Client: The target is the STAS domain of high affinity sulfate transporter 1 from Stylosanthes hamata.

Its sequence: QYPKAAQIPGMLIIRVDSAIYFSNSNYIKERILRWLIDEGAQRTESELPEIQHLITEMSPVPDIDTSGIHAFEELYKTLQKREVQLILANPGPVVIEKLHASKLTELIGEDKIFLTVADAVATY

The starting antibody Fv: VH: QITLKESGPTLVKPTQTLTLTCTFSGFSLSSSGVRLSWIRQPPGKALEWLALINLGDQNINNPSLKSRLTVTKDTSKNQVVLTMTNMDPVDTATYYCARVPRIAGIMYWGQGTLVTVSS VL: DIQMTQSPSSLSTSVGDRVTITCRASQGIYFFLAWYQQKPGKAPKLLIYEASSLKSGVASRFSGSGSGTDFTFTISSLQPEDVATYFCQQDGSYPWTFGQGTKLEIK

Here is the predicted structure of the unmutated complex.
């Protein structure tokens, strides 16, 4: 779980703490969206800058299947409609291979996948 | 405090082109940009979403009106402009401009302007 | 296009009563639904967004719930100033679409 006290302007950082399979992929997607919405509402109430970048920290994700890939594709498309950029940080070697094989990295953009959260934050 | 105000003609003849302007106060389009939607409401009827111009200046238009609508930003005048071609009496409605935050609903509405289309 | 169907189309009830309005989407929209209040001659006013988030400055007697296709808007204790037409609206898919409205009156 990433610290929630970090209020980086324009950014929300979410840590994904499990493998992403068909049994939980829709739940994980909906949970991320709800978190984005709750944090966005809180920033709106405080008159802070809107969230422009959603960074998913993926080091705890040991594996992802085709349902998980599809859930992230849907997440990406939903965020595009809201003009929020999806960024992936620190996917492990199994996960990154599957992201490339499925061509999700082409959809999101190779330049949106970072080795660390710190690199992603520094870029934006 | 951010405010929006619609301006333009209140009477348009059939086949004419309607041009409505949404003017912002309380922030600058050149420095922060805007997600702005146009919505209309015929008298006594439901609201109808017309279009969104997004932060990348792309138009997303209601498909039912797609070829008739153009939305542009004029950052030098702090304005967003709706152009709607080939007006018809069924297009008589109150037209609203509204600012739409990324993660909320249609949050900031102008007061609306009634446009009547008749001969 | 996603059709939004509200029920009831009108409602007359007493001050202090609990009011419930429902909205159904023809396809799933997760929780991308908002509720608006509109008084005659005025622009709509956002009350609730993302199904259940109360906009700042809106009275706590207003609430929303639901996800997927079935959504509920509630006024816990009706006040005289709540006489208005209420609309749901989805923004999960383009084109954005509104419900037909529920006209709320006091007996």
């Amino acid at each position: 779980q990433y610290p929630k006290a970090a209020q980086i302007p324009g950014m929300l950082i979410i840590r994904v703490d499990s493998a992403i399979y068909f049994s939980n992929s829709n739940y994980i997607k909906e949970r991320i969206l709800r978190w984005l919405i709750d944090e966005g509402a809180q920033r709106t109430e405080s008159e802070l800058p809107e969230i422009q970048h959603l960074i998913t920290e993926m080091s705890p994700v040991p594996d992802i299947d085709t349902s998980g890939i599809h859930a992230f594709e849907e997440l990406y498309k939903t965020l595009q409609k809201r003009e929020v950029q999806l960024i992936l940080a620190n996917p492990g070697p199994v996960v990154i291979e599957k992201l490339h094989a499925s061509k999700l990295t082409e959809l999101i953009g190779e330049d949106k996948i970072f080795l660390t959260v710190a690199d992603a934050v520094a870029t934006y | 405090q951010i405010t929006l105000k619609e301006s333009g003609p209140t009477l348009v003849k059939p086949t004419q082109t309607l041009t409505l302007t949404c003017t912002f106060s309380g922030f600058s389009l050149s420095s922060s940009g805007v997600r702005l939607s146009w919505i209309r409401q015929p008298p006594g009827k439901a609201l109808e979403w017309l279009a969104l111009i997004n932060l990348g200046d792309q138009n997303i238009n209601n498909p039912s009106l797609k070829s008739r609508l153009t939305v542009t930003k004029d950052t030098s005048k702090n304005q967003v402009v709706l152009t709607m071609t080939n007006m018809d009496p069924v297009d008589t409605a109150t037209y609203y401009c509204a600012r739409v935050p990324r993660i909320a609903g249609i949050m900031y509405w102008g007061q609306g302007t009634l446009v009547t289309v008749s001969s | 296009d996603i059709q939004m169907t509200q029920s009831p189309s009108s409602l007359s009830t007493s001050v202090g009563d609990r009011v419930t309005i429902t909205c159904r989407a023809s396809q799933g929209i997760y929780f991308f639904l908002a509720w608006y209040q509109q008084k005659p001659g005025k622009a709509p006013k956002l009350l609730i967004y993302e199904a259940s988030s109360l906009k700042s400055g809106v009275a706590s007697r207003f609430s929303g719930s639901g996800s997927g296709t079935d959504f509920t808007f509630t006024i816990s204790s009706l006040q005289p100033e709540d006489v208005a037409t209420y609309f749901c609206q989805q923004d999960g898919s383009y084109p954005w679409t509104f419900g037909q409205g529920t006209k709320l009156e006091i007996k």

Where is the site?

Consultant: It spans helical residues from L33 to E45 and T78 to R82, plus loop residues including E50, Q52 and E83. All structures and binding outcomes here are computed, not measured. Antibody residues carry HC or LC for heavy or light chain, numbered sequentially along each; unprefixed residues are the target's. Each mutant is compared with the template, the best design so far.

Client: What about HC L to K at position 55? The leucine rests against E83 and hydrogen-bonds to it through its backbone.

Consultant: Predicted binding is slightly reduced. Lysine keeps the backbone bond but loses the packing and forms no salt bridge, so its charge apparently offers little compensation.

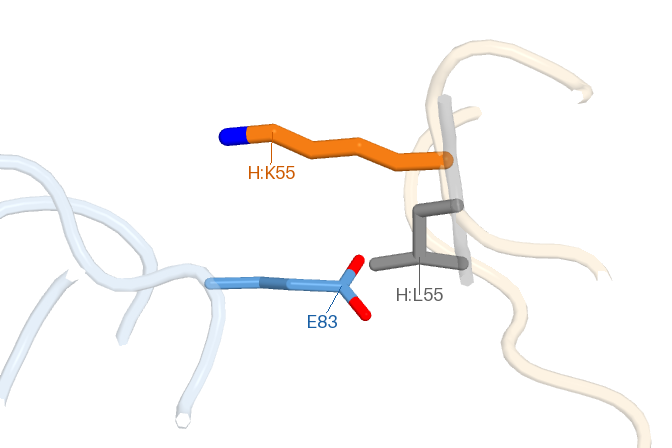
HC L to K at position 55 beside E83, with the old side chain gray, the new orange and target residues blue. Throughout, dashed lines are the polar contacts of just the one model drawn; the text follows the consensus of the predictions, so the two can differ.

Client: And HC R to W at position 35? The arginine pairs with E83 and bonds to the K81 backbone.

Consultant: The calculation disfavors it. Tryptophan lies against R82 and E83 and hydrogen-bonds to the latter, but a neutral ring probably cannot replace the salt bridge.

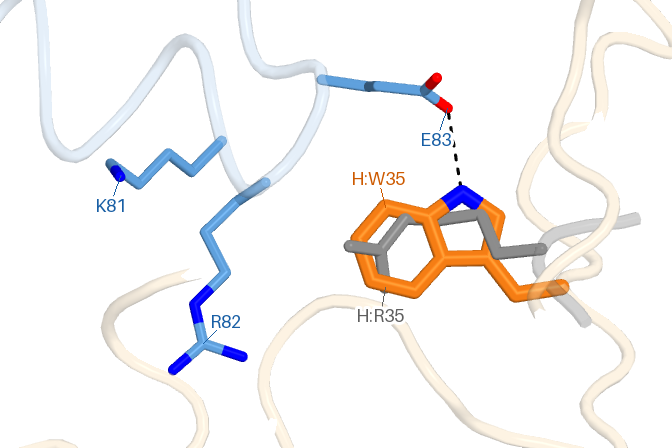
HC R to W at position 35, with K81, R82 and E83.

Client: Suppose HC takes R to K at position 35, N to K at position 54 and I to T at position 103. The first two contact E83; the isoleucine touches L36, I37 and G40.

Consultant: This is predicted to weaken binding greatly. No reliable pose emerges, so contacts cannot explain it. Polar threonine may suit that hydrophobic patch poorly, but no swap can be singled out.

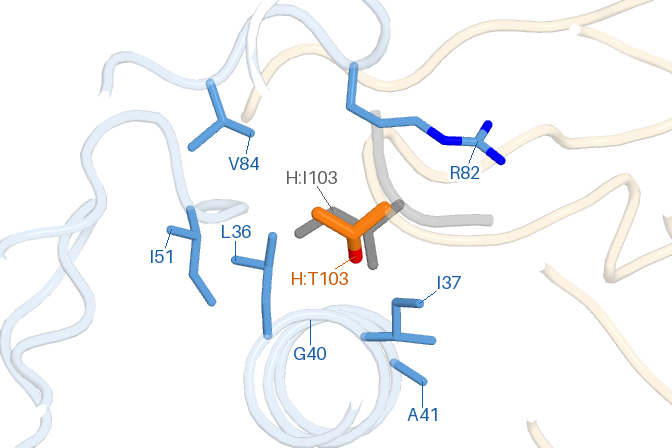
HC I to T at position 103, near L36, I37 and G40.

Client: What does HC N to K at position 54 do alone, where asparagine leans on E83?

Consultant: The modelled interface deteriorates. Lysine forms a salt bridge with E83, but the pose shifts, and HC R35 loses its K81 bond and approaches the like-charged R82. That disturbance may outweigh the new pair.

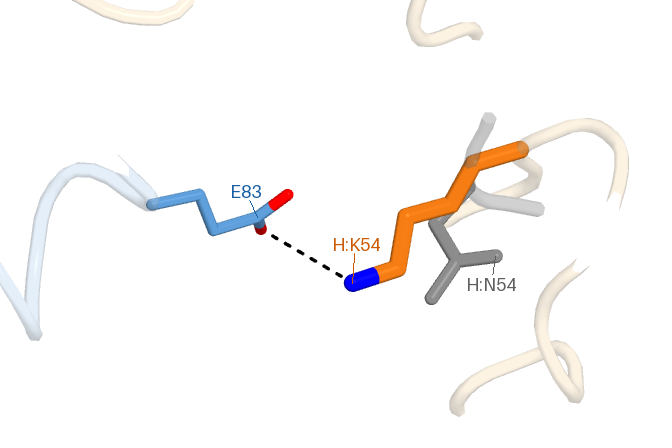
HC N to K at position 54 beside E83, with the old binder overlaid on the new pose.

Client: Consider HC N to H at position 54, again at E83, with LC Y to K at position 30 and F to N at position 31. The tyrosine contacts K29, E30 and E74; the phenylalanine covers L33, R34 and I37.

Consultant: Predicted binding is reduced. HC H54 hydrogen-bonds to E83 and LC K30 pairs with E74, but LC N31 finds no lasting partner. Losing aromatic cover on the helix is a plausible cost.

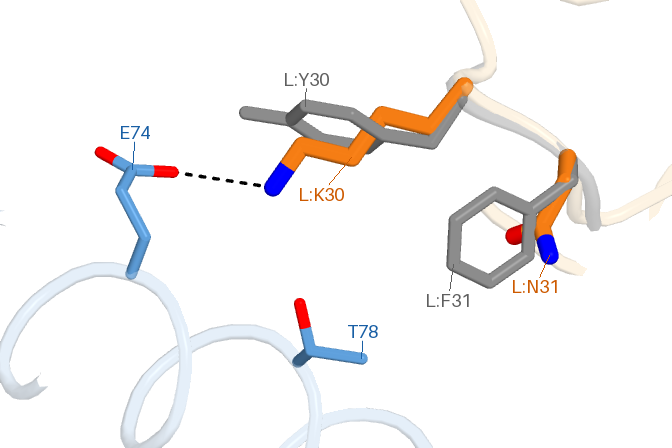
LC Y to K at position 30 and F to N at position 31, with E74 and T78, the old binder overlaid on the new pose.

Client: How about HC R to N at position 35 and L to Y at position 55, both at E83, with LC E to Y at position 50? That glutamate contacts R34 and I37 and pairs with R82.

Consultant: The calculation strongly disfavors this mutant and leaves its placement uncertain. Removing two salt-bridging side chains could be responsible, though there are no dependable contacts to check.

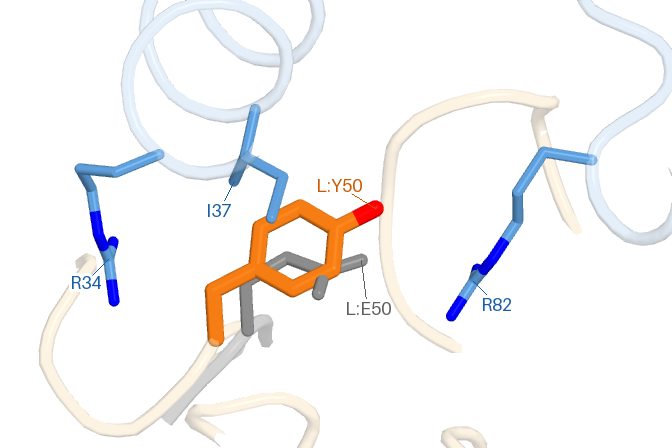
LC E to Y at position 50, with R34, I37 and R82.

Client: What if HC L to K at position 55, by E83, joins LC Y to M at position 49 and S to L at position 53? The framework tyrosine touches A41; the serine hydrogen-bonds to R34.

Consultant: Together they are predicted to weaken binding. LC M49 still touches A41, and LC L53 trades the R34 bond for packing on I37 and A41. That trade may be poor, and HC K55 again loses its E83 packing.

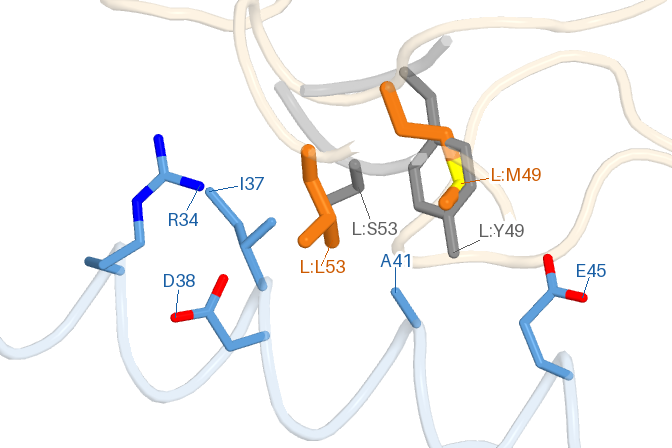
LC S to L at position 53 and Y to M at position 49, near R34, I37 and A41.

Client: Take HC A to Y at position 104 and M to L at position 107, with LC S to R at position 56. The alanine grazes R82, the methionine meets T44, and the serine's backbone bonds to E45.

Consultant: The modelled interface improves slightly, making this the template. HC Y104 lies along A41, T44 and E45 and hydrogen-bonds to E45. LC R56 adds contact with E45, while HC L107 only brushes T44. Fuller coverage of the helix probably helps, though the swaps share the credit.

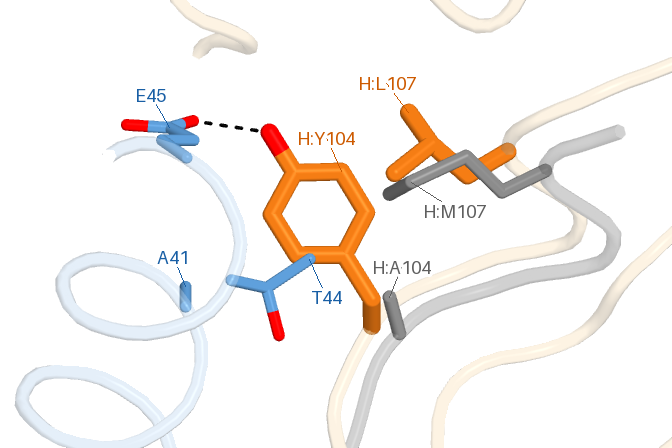
HC A to Y at position 104 and M to L at position 107, with A41, T44 and E45.

Client: And HC N to R at position 54 and R to N at position 102, with LC R to K at position 56? The asparagine touches E83, HC R102 contacts E50, Q52, R82 and E83, and LC R56 holds E45.

Consultant: The calculation slightly favors the set, so all three enter the template. HC R54 forms a salt bridge with E83, HC N102 bonds to the I51 and R82 backbones but lacks the E50 salt bridge, and LC K56 rests on E45. The E83 pairing may help, but lysine at HC position 54 suggests charge alone is insufficient.

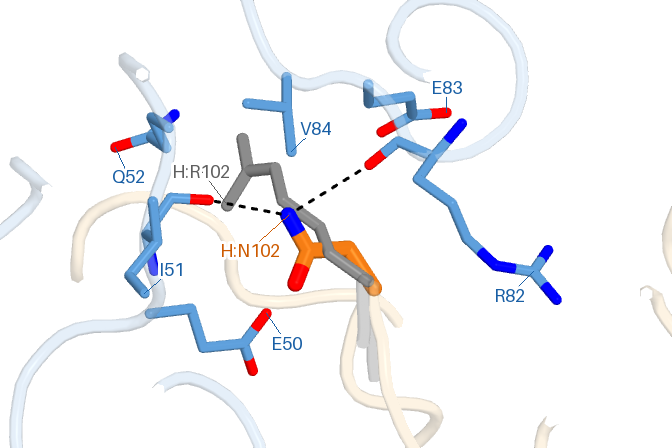
HC R to N at position 102, near E50, I51, Q52 and R82.

Client: What of HC G to D at position 33, with LC Y to F at position 30 and G to D at position 92? The HC glycine skims E50 and Q52, the tyrosine now touches L33 and T78, and the LC glycine's backbone bonds to K81.

Consultant: Predicted binding is essentially unchanged, and the template stays. LC D92 pairs with K81 and LC F30 keeps T78, but HC D33 sits near the negative E50. Attraction and repulsion may cancel.

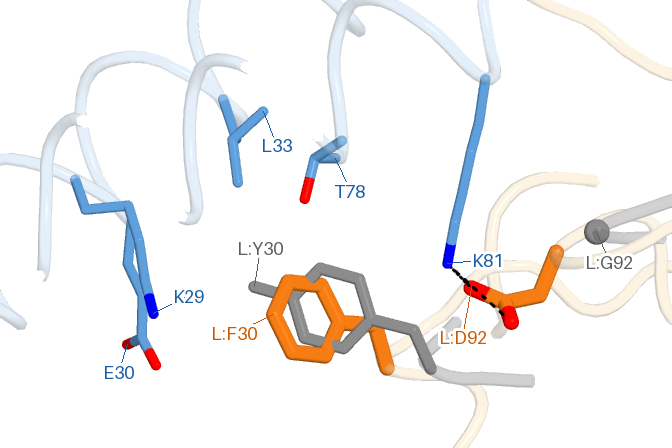
LC Y to F at position 30 and G to D at position 92, near L33, T78 and K81.

Client: How does LC F to E at position 32 fare? The ring lies against T78, K81 and R82.

Consultant: It is disfavored by the calculation. Glutamate pairs with both K81 and R82, but the ring's packing disappears and LC D91 loses its bridge to R82. These basic residues seem better served here by an aromatic face against their long carbon chains.

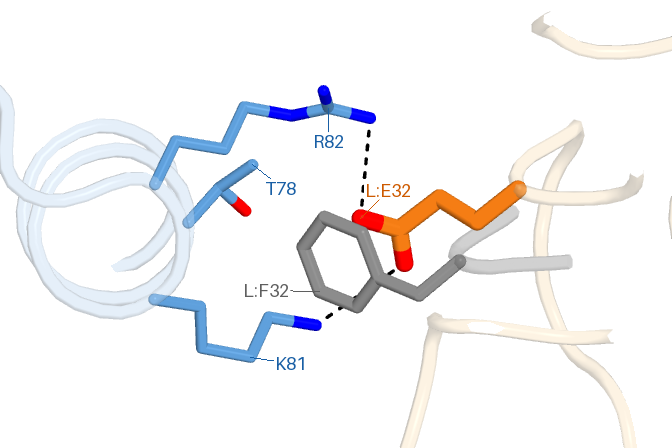
LC F to E at position 32, with T78, K81 and R82.

Client: And HC N to R at position 102? The asparagine makes backbone-mediated bonds with E50, I51 and R82.

Consultant: This swap is predicted to strengthen binding and joins the template. Arginine regains the E50 salt bridge, hydrogen-bonds to Q52 and lies against Q52, R82 and E83. Its reach and charge likely suit these loops, implying that the earlier gain comes despite the asparagine.

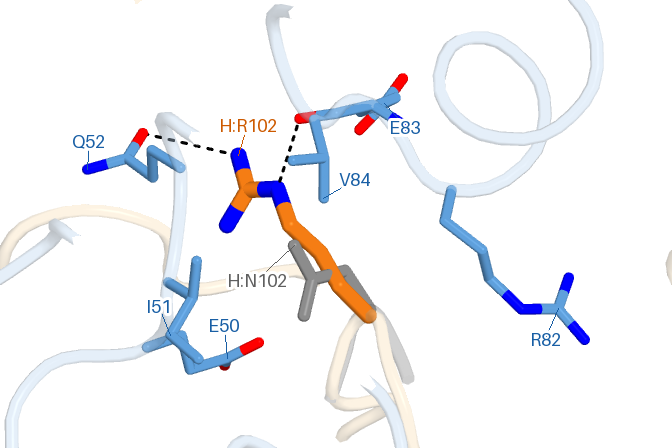
HC N to R at position 102, near E50, Q52, R82 and E83.

Client: Consider HC I to V at position 103 and L to M at position 107, with LC S to D at position 93. The isoleucine covers L36, I37 and G40, the leucine grazes T44, and the serine has no stable contact.

Consultant: The modelled interface deteriorates. HC V103 keeps those partners, HC M107 meets T44, and LC D93 hardly reaches K81. HC R102 loses hydrogen bonds to Q52 and R82, which may matter, but it also gains a salt bridge, so the cause is unclear.

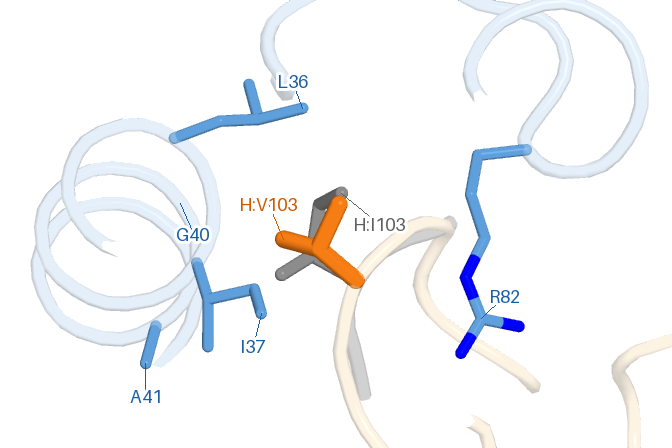
HC I to V at position 103, near L36, I37 and G40.

Client: Suppose LC takes F to W at position 32, E to T at position 50 and K to N at position 56. The phenylalanine touches T78, K81 and R82, the glutamate touches I37 and pairs with R82, and the lysine meets E45.

Consultant: Predicted binding is about the same, so the template stands. LC W32 contacts I37 and R82 and hydrogen-bonds to T78, LC T50 keeps I37, and LC N56 adds a backbone bond to E45. These contacts may offset the lost salt bridge.

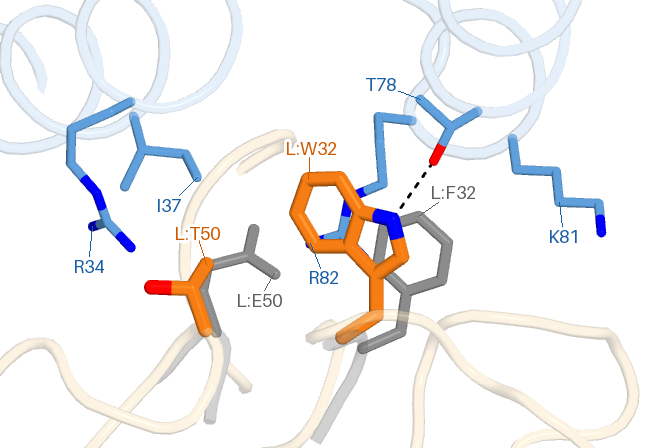
LC F to W at position 32 and E to T at position 50, near I37, T78 and R82.

Client: What about HC R to T at position 54 and I to V at position 103, with LC D to L at position 91? The arginine pairs with E83, the isoleucine covers L36, I37 and G40, and the aspartate pairs with R82.

Consultant: Predicted binding is sharply reduced. HC T54 merely touches E83, HC V103 loses I37, and LC L91 makes no persistent contact. Losing both salt bridges is the likeliest cause.

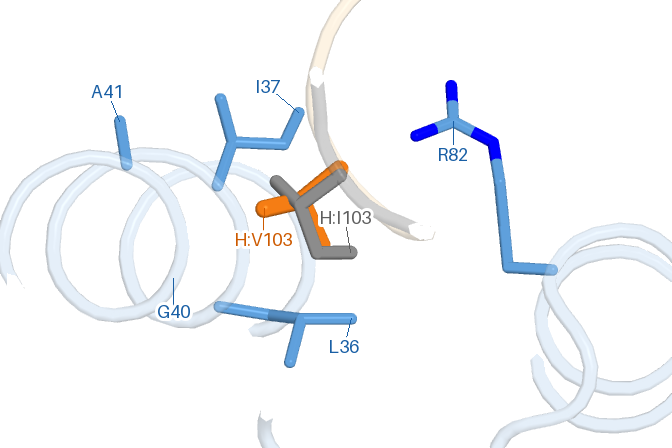
HC I to V at position 103, with L36, I37, G40 and R82.

Client: And HC I to V at position 103 alone, at that same L36, I37 and G40 patch?

Consultant: The calculation is about neutral, and the template keeps isoleucine. Valine touches L36, G40 and R82, so a slightly smaller hydrophobic residue seems tolerated. That points to the companion swaps, or the combinations, in the other valine mutants.

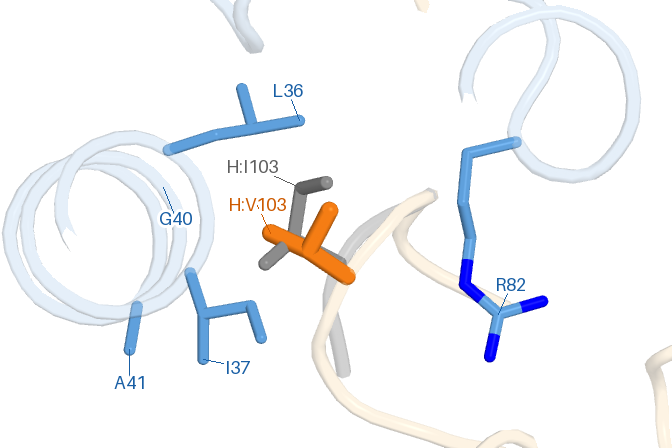
HC I to V at position 103, beside L36, I37, G40 and R82.

Client: Which design ranks best overall?

Consultant: The current template, which the calculation favors by a large margin over the start, with a confidently modelled interface. It differs from the start by carrying HC R54, HC Y104, HC L107 and LC K56.

Its sequence: VH: QITLKESGPTLVKPTQTLTLTCTFSGFSLSSSGVRLSWIRQPPGKALEWLALIRLGDQNINNPSLKSRLTVTKDTSKNQVVLTMTNMDPVDTATYYCARVPRIYGILYWGQGTLVTVSS VL: DIQMTQSPSSLSTSVGDRVTITCRASQGIYFFLAWYQQKPGKAPKLLIYEASSLKKGVASRFSGSGSGTDFTFTISSLQPEDVATYFCQQDGSYPWTFGQGTKLEIK

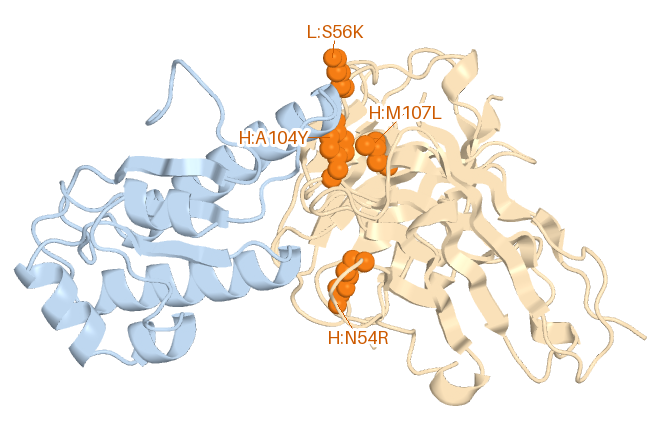
The final complex, with the target pale blue, the binder pale orange and side chains differing from the start as orange spheres.

Client: So what does this target want from a binder?

Consultant: At the loops, the predictions favor arginines: HC R35 and HC R54 against E83, and HC R102 reaching E50 and Q52. Single swaps support HC R35 and HC R102 most directly. R82 pairs with the acidic LC D91 and LC E50, though the latter is replaceable in one combination.

Along the helices, they favor hydrophobic and aromatic surfaces: isoleucine or valine at HC position 103, HC Y104 over A41 to E45, LC F31 on L33 and I37, and a ring at LC position 32. The support for HC Y104 and LC F31 comes only from combined swaps.

They argue against removing several salt bridges together, replacing those rings with small polar or charged residues, and adding a charge pair that disrupts its neighbors.